# Shaping a minibinder to the UPF0200 protein DRN29_10145

A histidine sits on a strand of the archaeal UPF0200 protein DRN29_10145, offering a hydrogen-bonding ring beside a largely nonpolar surface. This protein, possibly represented here by a single domain, is the target of a 63-residue minibinder. All structures and binding effects that follow are computed predictions, not measurements.

Target sequence: MKVIAFTGLPGSGKSEAVNVAKEMGIKVVRMGDEIRKEARKMGLELNDKNLGKIADEMRREHGMDIWARRCLPEIKNDMVIIDGIRNIEEVELFRQHIKNFILIAIHASPNTRYERMMKRGREDDSLSEEDLKERDERELRWGIGNAVAMADIVVANEGSLDEFRKKIKKILEGN

Starting binder: MKTLTLKKTDKAKSVRKEILDFAKENGLKDLIEIVEKFPNADVYGLVGMFRMYAPSEYIVEFN

Structure prediction before any mutation:
């Protein structure tokens, strides 16, 4: 059994790395899916406000690693990708329970990330560089920097997406 | 490649100074800006900021 997790700031290419894994037939386990399951049990609408509240409240009440704990039973295959790592406690939990756990940080400069996000026109993308900086700062306040510092591998994504996808595929094949 | 080497025993104040000095010497404006916005960042937070905000040719490591 091998488990790989991706982390990185918005626009770094994390979702593209997950997509490469899906295209290769690798199972993806998402902490966001566990949050949505909990919201459904509570009878709440699945919107960003409710999901954010549930995610944060459960972390406060049951530990910063609660969503990682909820993901452990889903990790059954020869190879699994974990999506949604937000903090150091989640990384520590996976390392404790999974012998072959690899954390990969995906890096792209702020300029590259902001250009990608503005060009895509995604629903949650800000139209201003200042708004995107504020999103980065929120992620940092929530602890993404500490998770990135624990990464086993750092992969740059400054060039074309095709080059990045080939890098990711190579890493996933050569584990 | 330019590498900043930290000691495992370094504390947050020392790491912050080393990162800022390194960033100023190398003109890494994005890294300076973000580190200055987080005056209470711990060692791991500071290393994470380096990894996310310095260009990929710059390496931070513990010795």
């Amino acid at each position: 059994m091998k488990v790989i997790a991706f982390t990185g700031l918005p626009g770094s290419g994390k979702s593209e790395a997950v997509n490469v894994a899906k295209e290769m037939g690798i199972k993806v386990v998402r902490m966001g899916d566990e949050i949505r399951k909990e919201a459904r049990k509570m009878g709440l609408e699945l919107n960003d406000k409710n999901l954010g509240k549930i995610a944060d409240e459960m972390r406060r009440e049951h530990g910063m690693d609660i969503w990682a704990r909820r993901c452990l039973p889903e990790i059954k295959n020869d190879m699994v990708i974990i999506d949604g790592i937000r903090n150091i406690e989640e990384v520590e939990l996976f390392r404790q329970h999974i012998k072959n756990f690899i954390l990969i940080a995906i890096h792209a400069s702020p300029n590259t990330r902001y250009e990608r996000m503005m060009k895509r026109g995604r629903e949650d993308d800000s139209l201003s560089e200042e708004d995107l900086k504020e999103r980065d700062e929120r992620e940092l306040r929530w602890g993404i920097g500490n998770a990135v510092a624990m990464a086993d591998i750092v992969v740059a994504n400054e060039g074309s997406l095709d080059e990045f996808r080939k890098k990711i595929k190579k890493i996933l094949e050569g584990n | 490649m330019k590498t900043l080497t930290l000691k495992k025993t370094d504390k947050a104040k020392s790491v912050r100074k080393e990162i800022l000095d390194f960033a100023k010497e190398n003109g890494l404006k994005d890294l300076i800006e973000i580190v200055e916005k987080f005056p209470n960042a711990d060692v791991y937070g500071l290393v994470g900021m380096f990894r996310m905000y310095a260009p990929s040719e710059y390496i931070v490591e513990f010795n």

The histidine is the target's H107. The binder's helix 3 lies beside it, across target residues L9, V148 and A149, while helix 2 reaches the target's K133, E137 and L140. Each round edits the best design so far, called the parent, and is compared with it.

## Helix 3 and the nonpolar surface

Round 1 combines K11S and G45M. The binder's K11, in a loop, has no lasting contact with the target, while G45 in helix 3 grazes the target's G145 and N146. Swap in both and the design is predicted to be a stronger binder, so it becomes the parent. S11 stays clear of the target, and M45 rests against the target's L140. Added nonpolar contact is a plausible reason, though neither edit is tested alone.

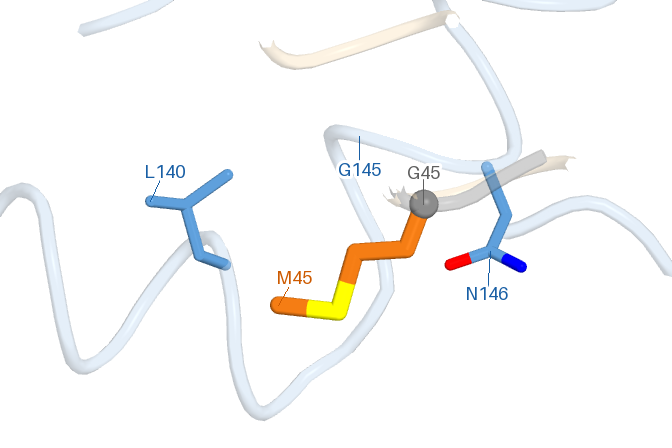
G45M near target residues L140, G145 and N146, with the old side chain gray, the new one orange and the target's residues blue. These views use one predicted model apiece and draw its polar contacts as dashes; the discussion ignores those that don't recur across predictions.

Round 2 makes Y44M in helix 3, where the tyrosine lies against the target's I88, N146, A149 and M150. Predicted binding moves downward, and the parent stays. Methionine keeps N146 and A149 but loses I88 and M150, suggesting that a slender chain cannot cover this patch as the ring does.

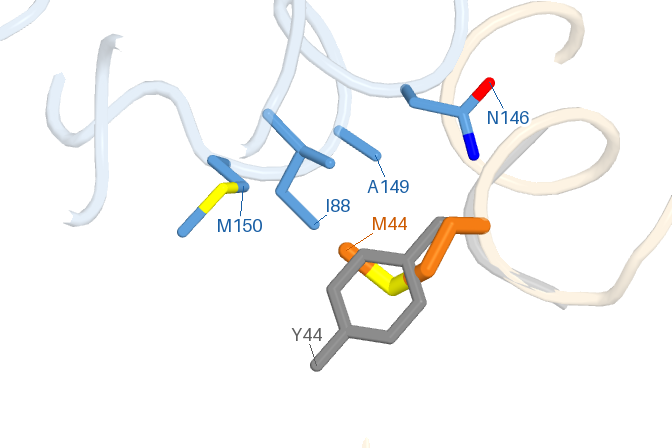
Y44M with target residues I88, N146, A149 and M150.

Round 3 pairs G48F with M52Q, both in helix 3. G48 skims the target's G145, V148 and A149. M52 nestles against the target's L9, I144 and V148, and its backbone hydrogen-bonds to H107. After these edits, the binder is expected to bind far more loosely, and both are dropped. No reliable bound arrangement emerges. A ring may not fit where glycine sat, or an amide may suit the nonpolar pocket poorly; the effects cannot be separated.

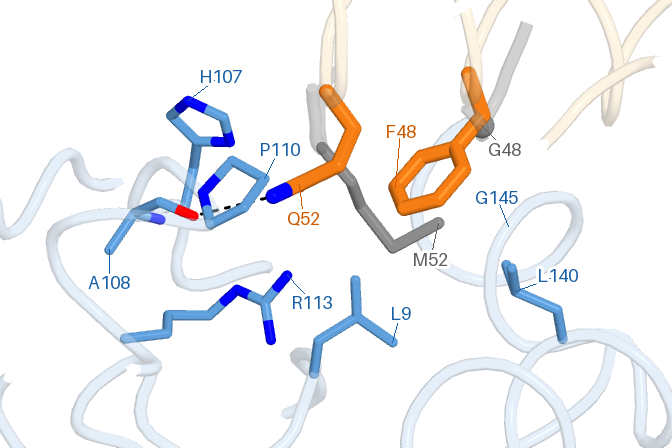
M52Q and G48F with nearby target residues, including L9, H107, L140 and G145.

Round 4 makes R51Q in helix 3. The arginine lies against the target's V148 and A149 and hydrogen-bonds to their backbone, while its own backbone bonds to H107. Should this edit be adopted, the target is predicted to be held much more weakly, so R51 stays. Glutamine retains the H107 bond and the V148 contact but loses the bonds to the target's backbone, probably for lack of arginine's reach and its hydrogen-donating tip.

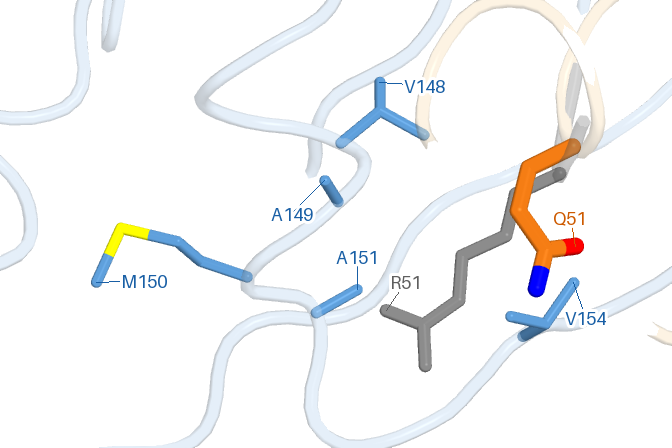
R51Q with target residues V148, A149, M150, A151 and V154.

## Strand 1 and helix 3

Round 5 makes L6F in strand 1, where the leucine has no persistent contact with the target. What this edit does is boost predicted binding, and it joins the parent. Phenylalanine also stays off the target, so the contacts do not explain the gain. Better packing within the binder is one possibility.

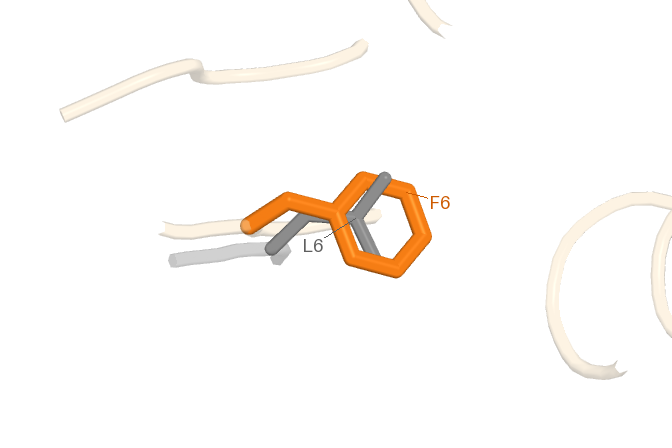
L6F, with no target residue close enough to be drawn.

Round 6 combines Y44F and M52T. Y44 covers the target's patch from I88 to M150, and M52 meets its L9, I144, V148 and H107. Swap in this pair and the binder ends up weaker in the prediction, so the parent stands. F44 keeps tyrosine's contacts. T52 keeps L9 and V148 but loses I144 and the H107 bond, while the binder's M49 picks up the target's L140. Threonine may underfill the pocket, although tyrosine's missing hydroxyl could also matter.

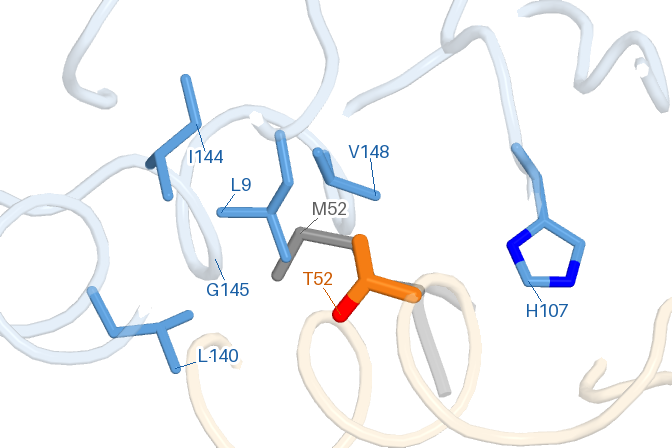
M52T with target residues L9, H107, L140, I144, G145 and V148.

Round 7 makes M45Y, replacing the methionine that rests on the target's L140. The direction of computed binding is steeply downward, and M45 remains. Tyrosine touches the target's L140, G143, G145 and N146 and hydrogen-bonds to the L140 backbone, but the binder's F38 loses the target's E137. The rigid ring may disturb its neighbors, so extra contacts need not mean a better fit.

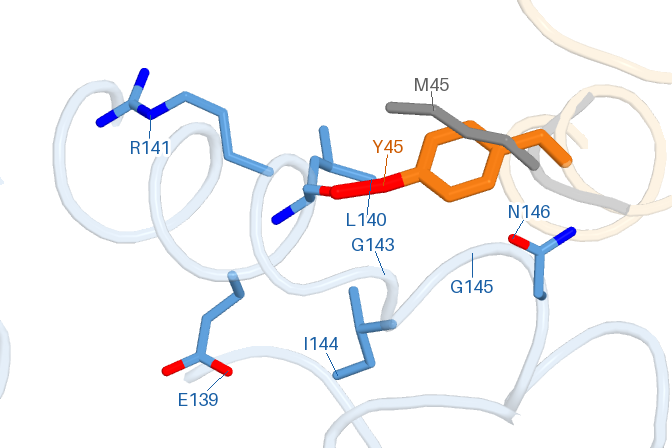
M45Y with target residues including L140, G143, G145 and N146.

Round 8 pairs Y44W with P55T. Y44 spans the target's I88, N146, A149 and M150, while P55, in the loop after helix 3, brushes H107. After these edits, the binder is predicted to bind much more loosely, and neither is kept. W44 loses I88, T55 still only brushes H107, and the binder's M52 gains the target's L140. Tryptophan may be the wrong shape, or the loop may need proline's stiffness.

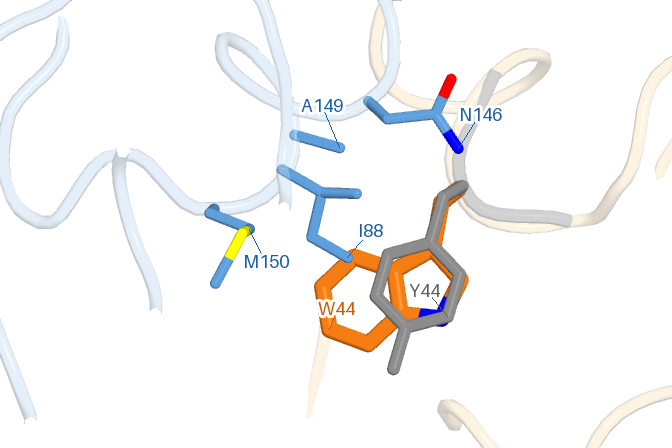
Y44W with target residues I88, N146, A149 and M150.

Round 9 makes M52L, replacing the methionine that meets the target's L9, I144 and V148 and bonds through its backbone to H107. With this edit, the target is expected to be held more tightly, and the design becomes the parent. Leucine gives up I144 but keeps the rest. It may fill the pocket with less flexibility to lose on binding, and it suits a helix better than threonine does.

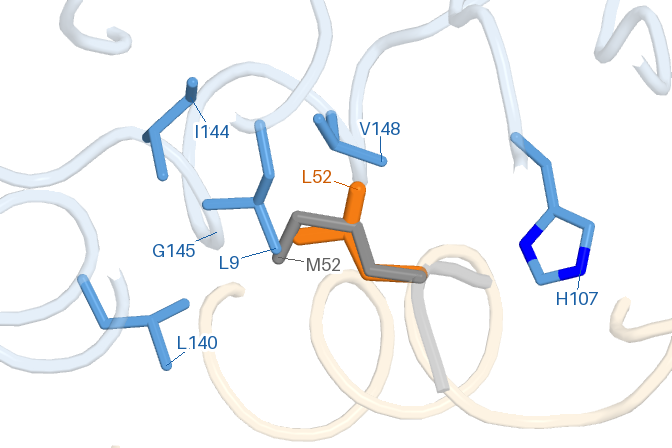
M52L with target residues L9, H107, L140, I144, G145 and V148.

## Helix 2 and the loop beside H107

Round 10 makes K37R in helix 2, where the lysine lies along the target's E137 and forms a salt bridge with it. This leaves predicted binding about as it was, so K37 stays. Arginine preserves the salt bridge without the close packing, suggesting that either positive side chain serves.

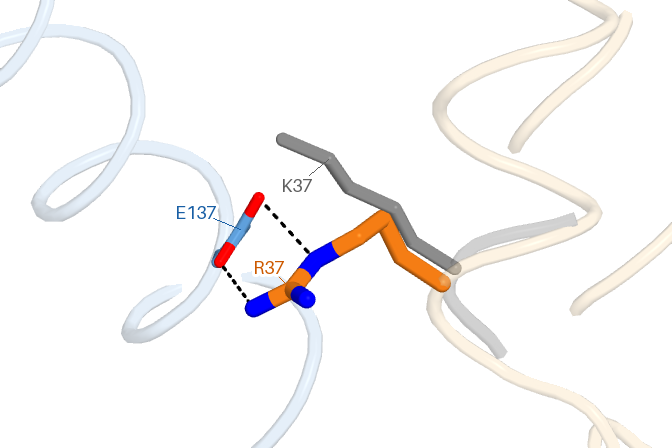
K37R with target residue E137.

Round 11 makes A54Q in the loop after helix 3, where the alanine's backbone hydrogen-bonds to the target's H107. Swap in glutamine and the design is modelled to bind much like the parent, which is retained. Q54 keeps that bond. The binder's S56 gains contact and a hydrogen bond with the target's E158, while L52 loses its bond to H107, and these changes may offset each other.

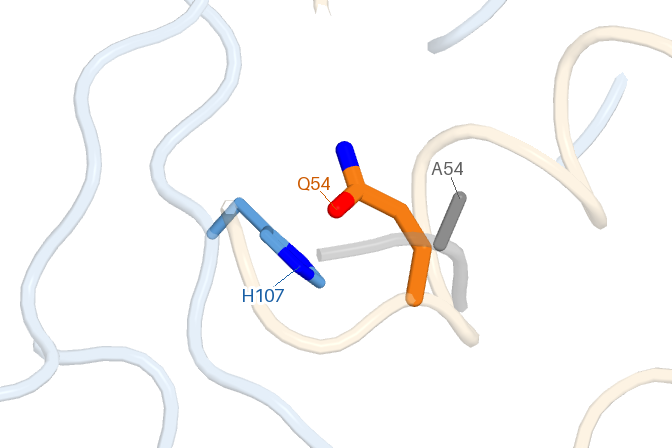
A54Q with target residue H107.

Round 12 makes A54E, replacing the same alanine whose backbone bonds to the target's H107. Predicted binding heads sharply downward, and A54 stays. Glutamate loses the bond and only grazes the histidine. Since the similarly sized glutamine is tolerated, negative charge is the likelier cause, perhaps through repulsion from the target's E158.

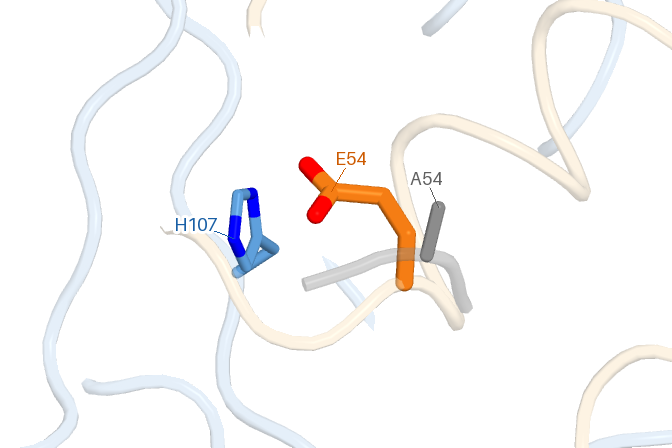
A54E with target residue H107.

## Helix 3 and the binder's loops

Round 13 makes V47K in helix 3, where the valine sits against the target's A149. After this edit, the binder is expected to bind far more loosely, so V47 is kept. The complex has no dependable predicted arrangement. A long, charged side chain probably cannot be accommodated in this close nonpolar contact.

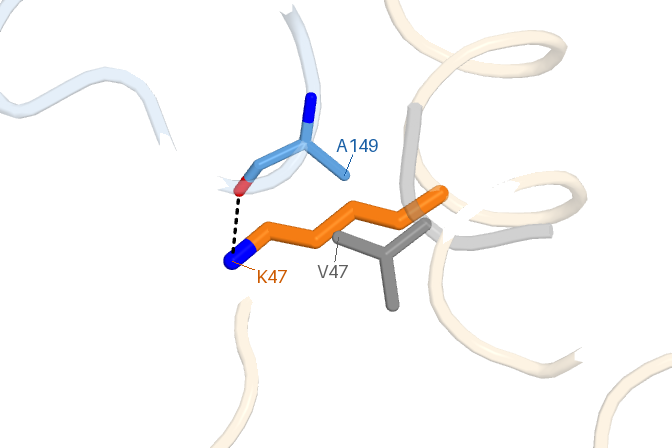
V47K with target residue A149.

Round 14 makes R51Y. In this parent, the arginine touches the target's V148 and V154 and hydrogen-bonds to the backbone of V148, A149 and A151, with its own backbone bonded to H107. With tyrosine in place, the target is predicted to be held more weakly, and R51 remains. The ring lies against V148, A149 and V154 but makes none of those bonds. Nonpolar contact apparently cannot replace them, and glutamine also lacked the bonds to the target's backbone.

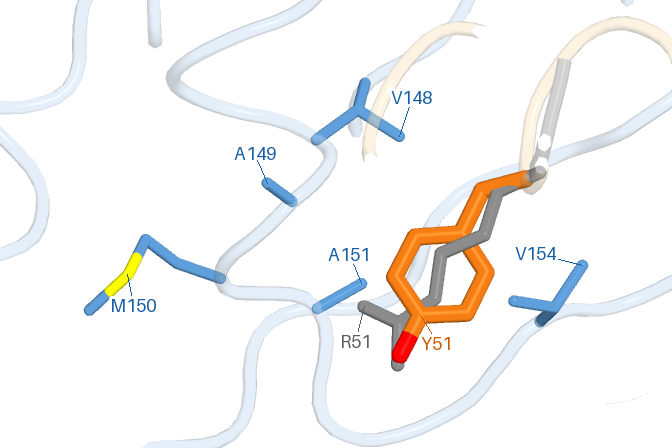
R51Y with target residues V148, A149, M150, A151 and V154.

Round 15 makes P55H, replacing the loop proline that lightly touches the target's H107. The edit reduces computed binding and is set aside. H55 makes equally faint contact, while the binder's R51 loses the target's V154. Proline may help by holding the loop in shape, which would also fit round 8.

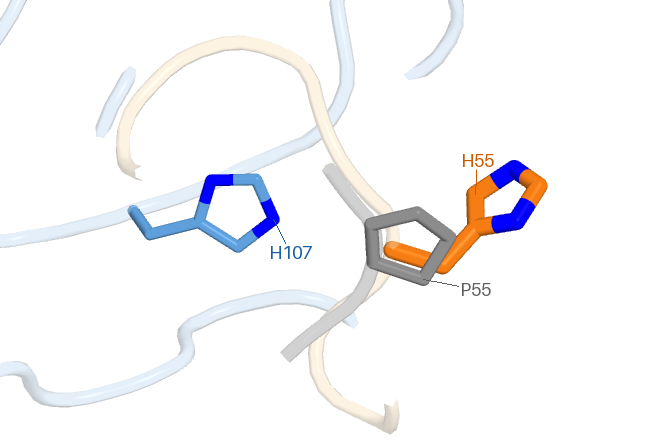
P55H with target residue H107.

Round 16 makes K8E in the loop after strand 1, where the lysine just reaches the target's M150. Swap in glutamate and predicted binding stays close to that of the parent, which is kept. E8 has no regular contact with the target, so charge seems to matter little at this outlying position.

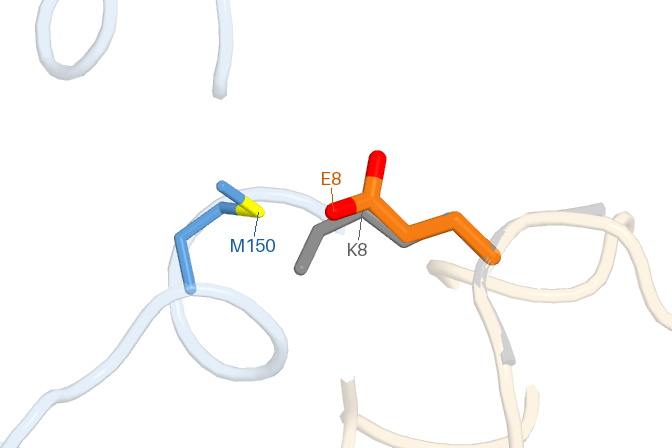
K8E with target residue M150.

## What this target wants

The best design comes from round 9 and carries L6F, K11S, G45M and M52L. It is predicted to bind far better than the starting design, with a confidently modelled interface.

Final binder: MKTLTFKKTDSAKSVRKEILDFAKENGLKDLIEIVEKFPNADVYMLVGMFRLYAPSEYIVEFN

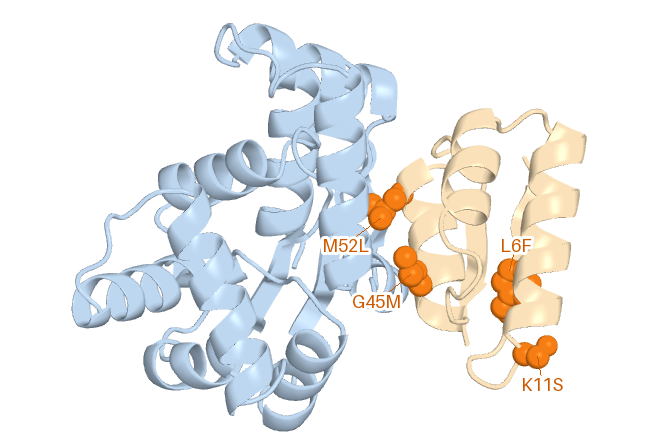
The whole final complex, with the target pale blue, the binder pale orange and the side chains that differ from the start as orange spheres.

The predictions favor a helix 3 that fits closely against the target's nonpolar surface. On the binder, that means tyrosine at 44 spanning the target's I88 and M150, flexible methionine at 45 against L140, valine at 47 against A149, and leucine at 52 against L9 and V148. Away from the target, phenylalanine is favored at 6.

They also favor preserving the polar anchors: arginine at binder position 51 bonding to the target's backbone, a positive side chain at 37 facing E137, and backbone bonds to H107 from the end of helix 3 and its loop, with an uncharged residue at 54 and proline at 55. The binder's E33, I34, F38, D42 and Y53 also contact the target but are never varied.

The predictions argue against tyrosine at binder position 45, lysine at 47, glutamate at 54 and giving up R51. Bulk at 48, tryptophan at 44 and polar residues at 52 look unfavorable too, though each appears only alongside another edit.